Interviewer: A tryptophan on a target helix stands out at this site, beside loops carrying phenylalanines and polar residues. The target is an agmatinase from Archaeoglobi, possibly just one domain, and the binder is a 90-residue minibinder.

Target sequence: MHIDSFFACSNSNFEEAEFIIFGIPFDATQSFKPGSRFAPTAIREASWNLENYSLFFDFNLDFARICDAGNVNVDGGFDRILKNVEDFLGGIDLSKQVPIALGGEHTITYAILKALSLKIDLGEICYVVFDAHFDLRDEFDDSKFNHACTTRRIFELGVGDIVQIGVRSGTKEERIFAEENGIKFFYSWQNFDEVLGEVRKIVKDNPIYLSVDMDVFDPAFAPGVSTPEPFGLNPVVMLRFFEEFSDKVLALDIVEVVPDREGITPMLSAKLIFEFIASRKIKR

Starting binder: DDDDIDRRTYEFSREVKRLQKEFMESLKSGEDSQELYDKLEKQFNELLAEFKKYAEENGNDEAFEIAEFREKQMDNFLENLKQFIKNRDQ

Co-folded model of the target and the binder:
């Protein structure tokens, strides 16, 4: 079965939940590197092997109100996904609930932000993305809606600020585009405490859309990705990011997981979700 | 007393998760019978009764509130699971 696609600690009904987990198992633009369509199931399965207690935040996840709402239907291509994500998010009260999306390829982030534009002013949102790549290409493989173009399309939606963290791969054209258009980026080799300080100055009191492309982490920690890139981040930095910013995060996604045989990357993904929830609960 | 309730709560939570995980594995293997659901409910009620007994013996109102919350959580788990199974069969 399909039964193991249920995230652990998801013991709340939809209406009362503070955290809504949902999957978007779409990887159609990854024709040469398919597999992220399997990530939502793999992450859900991995969550059952974690302790329900966060040592770092001193919080028992059983006391978080979490609902796993299943997957958005991804049949019928990207245009159908846009509609289905819009319909799903229409049922979420963002003043009380935090959607947590399990991707899929990074293009699903565009779908989520486009749907959110119907509910909130994206001009007041800081898009923070952890990613080894700029993803600022205008086209890739003759398409504007490719995983390599996702941040370019998000820029065009008119989000207030874009902050890219952990960058270590891209073209000179992409870097120049970022610089010329006020997109902030921080390389993976920069000191993370200094990066946090700069992110604090950009975010201020504004809400964050947080996207975690799992290829941001060094392949030694997250091998289960389509495009592994050396000189990556240690995932421990995410605990410090959550400690500082989780109360500002209005939505989270985890993307670009291609489940590895050993289950390392799905396990890390599930753990990041647990720690995000824990950090959010202790701040309240 | 607060440390004791925290420890008991964590132990109770760990046992409930073990039951839920075993139940999910049985469903994954193709076992899908009323007997499986009755077994889970019985085992959970035994754990809940032990935790409620602790609350009674120590006069601990917080422990009673935790017991009620966990009972509601198991009801929600079973209801969510019935919905997942229903969607699987479509």
């Amino acid at each position: 079965m399909h039964i193991d696609s249920f995230f652990a600690c998801s013991n709340s009904n939809f209406e009362e939940a503070e955290f809504i987990i949902f999957g978007i198992p779409f990887d159609a633009t990854q024709s040469f590197k398919p597999g992220s369509r399997f990530a939502p199931t793999a992450i859900r399965e991995a969550s059952w092997n974690l302790e329900n207690y966060s040592l770092f935040f001193d919080f028992n996840l059983d006391f978080a109100r979490i609902c796993d709402a299943g997957n958005v239907n991804v049949d019928g291509g990207f245009d159908r996904i846009l509609k289905n994500v819009e319909d799903f998010l229409g049922g979420i009260d963002l003043s009380k609930q935090v959607p947590i999306a399990l991707g899929g390829e990074h293009t699903i982030t565009y779908a989520i932000l486009k749907a959110l534009s119907l509910k909130i002013d994206l001009g007041e949102i800081c898009y923070v993305v952890f990613d080894a790549h700029f993803d600022l290409r205008d086209e890739f493989d003759d398409s504007k809606f490719n995983h390599a173009c996702t941040t370019r399309r998000i820029f065009e939606l008119g989000v207030g600020d874009i902050v890219q963290i952990g960058v270590r791969s891209g073209t000179k054209e992409e870097r120049i585009f970022a610089e010329e258009n006020g997109i902030k980026f921080f390389y993976s080799w920069q000191n993370f405490d200094e990066v946090l300080g700069e992110v604090r100055k950009i975010v201020k009191d504004n809400p964050i859309y947080l996207s975690v492309d799992m290829d941001v982490f060094d392949p030694a920690f997250a091998p289960g990705v389509s495009t592994p890139e050396p000189f990556g981040l240690n995932p421990v930095v995410m605990l410090r990011f959550f400690e500082e910013f989780s109360d500002k995060v209005l939505a989270l996604d985890i993307v670009e997981v291609v489940p590895d045989r050993e289950g390392i990357t799905p396990m890390l993904s599930a753990k990041l979700i647990f720690e995000f929830i824990a950090s959010r609960k202790i701040k309240r | 007393d607060d440390d004791d309730i925290d420890r008991r709560t964590y132990e109770f939570s760990r046992e409930v998760k073990r039951l839920q995980k075993e139940f999910m594995e049985s469903l994954k293997s193709g076992e899908d019978s009323q007997e499986l659901y009755d077994k889970l409910e019985k085992q959970f009620n035994e754990l809940l009764a032990e935790f409620k007994k602790y609350a009674e013996e120590n006069g601990n109102d917080e422990a009673f509130e935790i017991a009620e919350f966990r009972e509601k959580q198991m009801d929600n788990f079973l209801e969510n699971l019935k919905q997942f199974i229903k969607n699987r069969d479509q």

How do they meet?

Designer: Binder helix 1 lies against that tryptophan, W48, while helix 3 runs past the target's F6, N11, D62 and F63. Every structure and outcome here comes from computation, and no affinity is measured.

Interviewer: In the predictions, does M24->L/F69->W leave binding intact?

Designer: Yes, and it improves it. On helix 1, L24 keeps methionine's contact with target W48 but loses I3. On helix 3, W69 still packs against target F63, also reaches R65, and hydrogen-bonds to the D62 backbone. Tryptophan's larger ring and NH donor plausibly help, though neither edit is tested alone. Both carry forward in the incumbent, the best design so far.

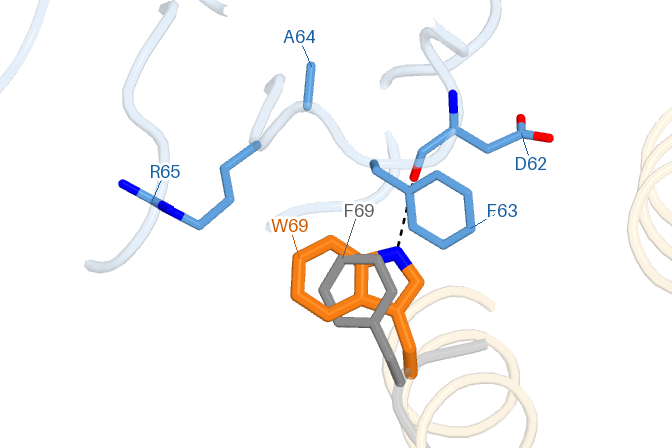
F69->W beside target D62, F63 and R65, with the old side chain gray, the new one orange and target residues blue. Dashes in these pictures mark polar contacts in a single prediction; the discussion ignores those that don't recur across predictions.

Interviewer: Would the Q20->K/F84->M variant hurt the binder's grip?

Designer: Yes, it is predicted to weaken binding. K20 stays against target W48 but lacks glutamine's hydrogen bond to N11. On helix 3, M84 keeps target I3 but loses the ring's packing on F6. Either loss could be responsible.

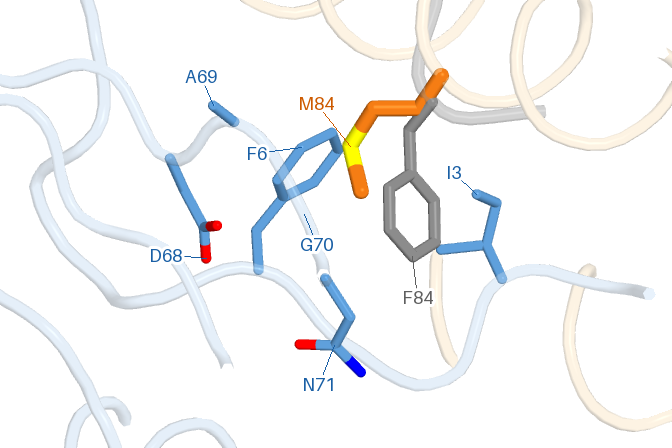
F84->M with target I3 and F6.

Interviewer: Tighter or looser binding after Q73->S?

Designer: Looser, in the model. Both side chains touch target N11, but only glutamine hydrogen-bonds to the D62 backbone. Serine is probably too short to span the gap from helix 3.

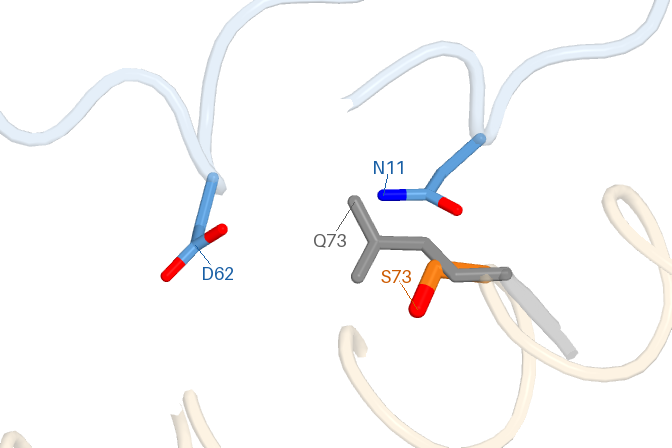
Q73->S with target N11 and D62.

Interviewer: Does K21->N/K28->R reduce the predicted affinity?

Designer: Yes, sharply. On helix 1, N21 still touches target W48 but loses the hydrogen bond to N49. R28 keeps its positive charge, yet gives up the salt bridge with target E45 and rests against D4. Those lost polar links may contribute, but the edits' effects cannot be separated.

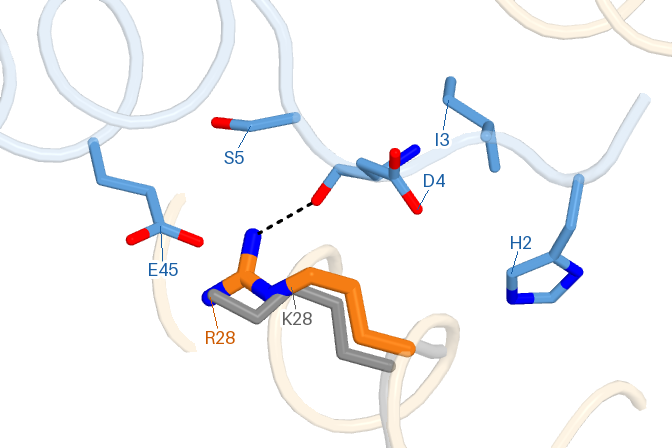
K28->R with target D4 and E45.

Interviewer: Is the N76->G variant expected to keep, gain or lose binding?

Designer: Likely to keep it. Glycine only grazes the target loop where asparagine touches S12 and hydrogen-bonds to the N11 backbone. New contacts, such as binder E79 with target N13, may compensate. The binder's K21 and K28 also lose their polar links here, so those losses alone may not explain the previous decline. The incumbent stays.

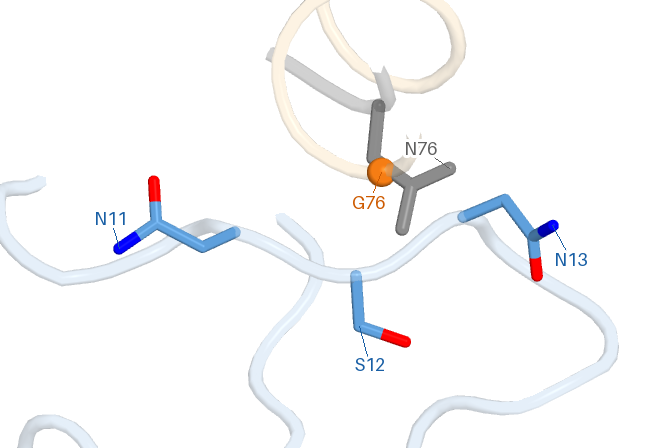
N76->G with target N11, S12 and N13.

Interviewer: Should I expect R88->Q to boost binding?

Designer: No, expect no real change. Near the binder's end, arginine just brushes target I3. Glutamine packs against target D4 and hydrogen-bonds to its backbone, but that peripheral bond seems to add little overall.

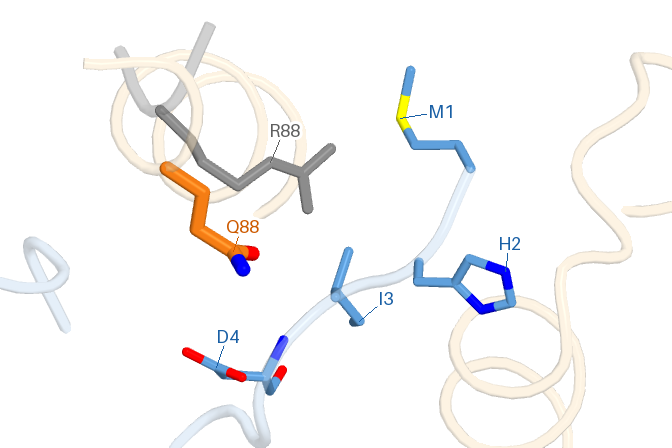
R88->Q with target I3 and D4.

Interviewer: Does Q73->P/R88->Q leave binding intact?

Designer: No, it severely impairs predicted binding, and the binder has no reliable placement. Since R88->Q alone is neutral, proline is the likely cause. It cannot make glutamine's bond to target D62, and it tends to disrupt helices.

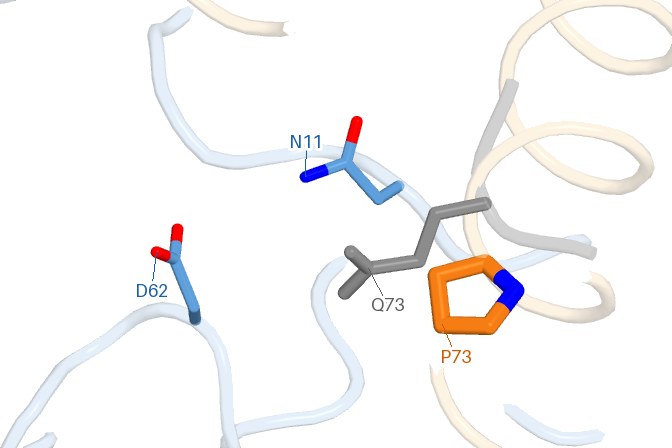
Q73->P with target N11 and D62.

Interviewer: Would K17->I/W69->L hurt the grip?

Designer: Yes, it should weaken binding. On helix 1, isoleucine keeps target W48 but cannot make lysine's hydrogen bonds to N52 and the L50 backbone. L69 keeps target F63 while losing R65 and the D62 backbone bond. Binder S13 lets go of D62 too. Both edits remove hydrogen-bond donors, and either may matter.

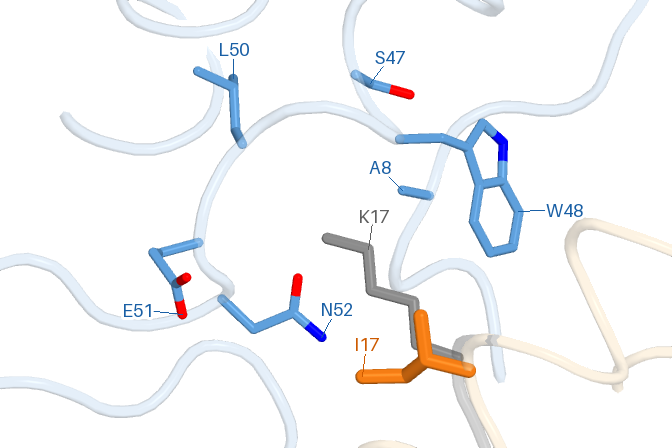
K17->I with target W48, L50 and N52.

Interviewer: Tighter or looser after A67->G?

Designer: Neither, really, by prediction. This helix 3 position makes no lasting target contact with either residue, so the interface has little to lose.

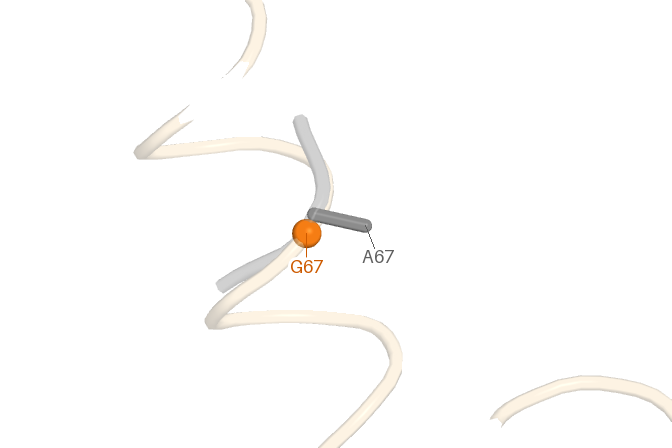
A67->G, with no target residue close enough to draw.

Interviewer: Does Y10->L reduce affinity?

Designer: No, computed affinity stays about the same. In the incumbent, this helix 1 tyrosine hydrogen-bonds to target E51, whereas leucine packs against target Y53. The hydrophobic contact may offset the lost bond.

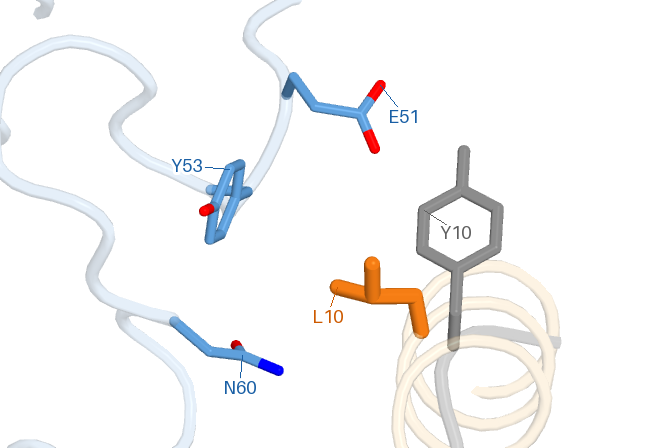
Y10->L with target E51 and Y53.

Interviewer: Is the R88->S variant expected to keep, gain or lose binding?

Designer: Likely to keep it. Serine has no persistent target contact, and arginine's slight touch on target I3 appears dispensable.

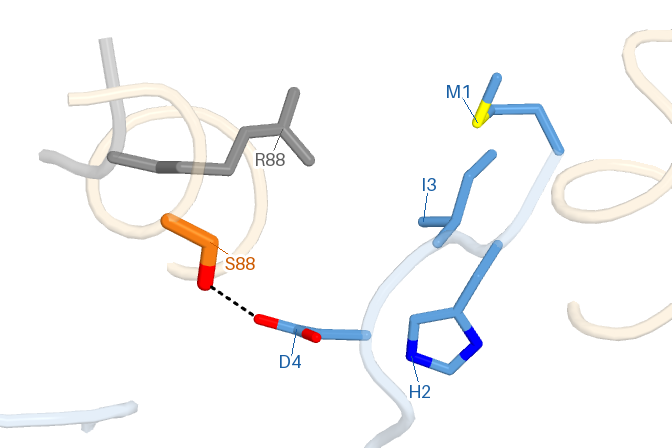
R88->S with target I3 and D4.

Interviewer: Should I expect T9->L/R88->Y to boost binding?

Designer: No, expect a decline. T9, on helix 1, only skims target F63, as R88 does I3, and neither replacement settles against the target. Such faint contacts don't explain the result.

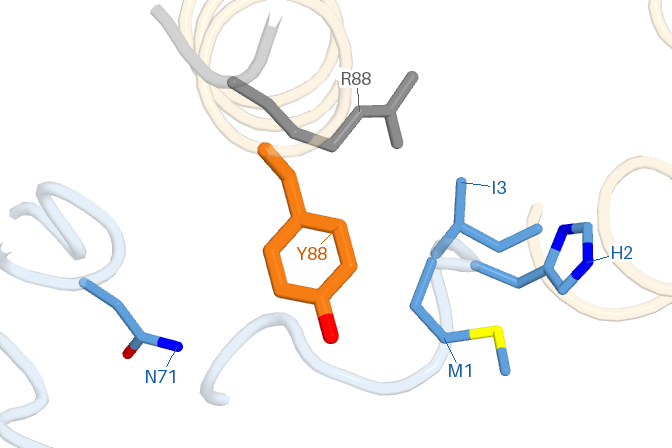
R88->Y with target M1, H2 and I3.

Interviewer: Does I85->T leave binding intact?

Designer: Yes, essentially untouched in the model. Late in helix 3, isoleucine has no consistent partner. Threonine meets M1 at the target's very tip, apparently to little effect.

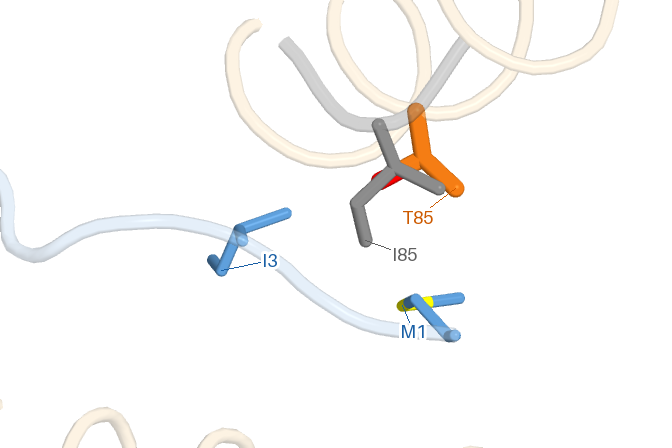
I85->T with target M1 and I3.

Interviewer: Would the K21->L/Q73->N variant hurt the grip?

Designer: Yes, predicted binding falls steeply, leaving no trustworthy arrangement to inspect. Leucine cannot make lysine's hydrogen bond to target N49, and asparagine, shorter than glutamine, may fall short of the D62 backbone. That fits the earlier variants at these positions, without showing which edit matters more.

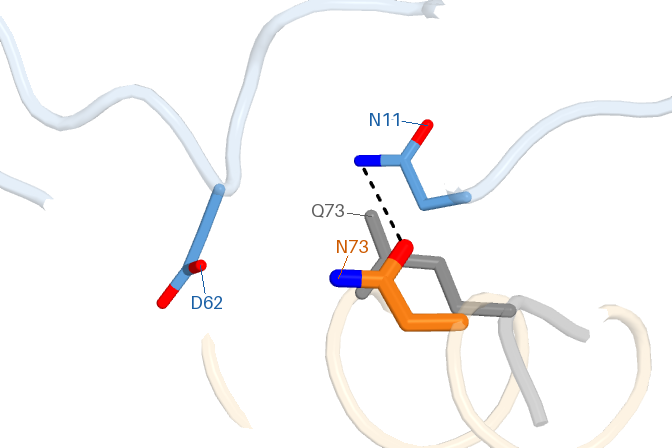
Q73->N with target N11 and D62.

Interviewer: Tighter or looser after L24->W?

Designer: Much tighter, according to the prediction. Leucine packs only against target W48, while tryptophan holds that contact and extends to D4, S5 and F6. Its broad ring probably fills the space between the target's helix and N-terminal loop. This single edit earns the credit, and the variant becomes the incumbent.

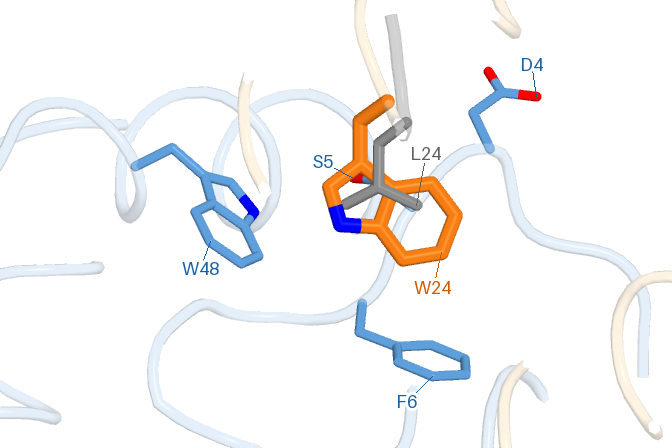
L24->W with target D4, S5, F6 and W48.

Interviewer: Which design comes out best overall?

Designer: That one, carrying M24->W/F69->W relative to the start. Its modelled interface is confident, and its predicted binding is far better than the starting design's.

Final binder: DDDDIDRRTYEFSREVKRLQKEFWESLKSGEDSQELYDKLEKQFNELLAEFKKYAEENGNDEAFEIAEWREKQMDNFLENLKQFIKNRDQ

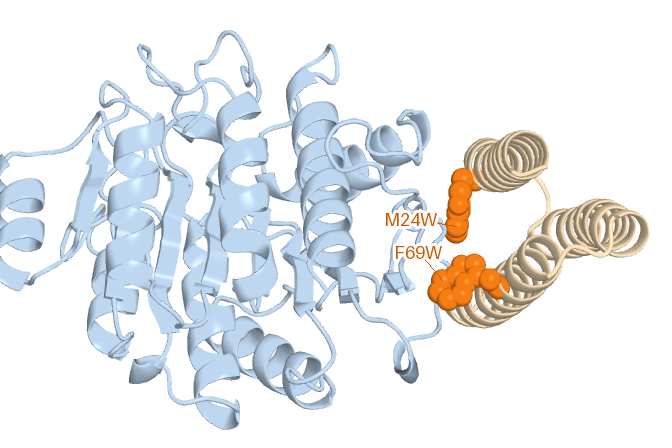
The whole final complex, with the target pale blue, the binder pale orange and side chains that differ from the start as orange spheres.

Interviewer: So what does this target want from a binder?

Designer: The predictions most clearly favor a large aromatic at binder position 24, bridging target W48 and F6, and glutamine at 73, long enough to reach the D62 backbone. Paired edits suggest keeping W69 against target F63 and R65, F84 against I3 and F6, and K28 near E45. They also support binder K17, Q20 and K21, whose long side chains pack on target W48 while their polar tips hydrogen-bond nearby.

Binder positions 10, 67, 76, 85 and 88 tolerate the single edits tried, without predicted gain. The predictions argue against shortening residue 73, putting proline there, or replacing the hydrogen-bond donors around target W48 with purely hydrophobic side chains.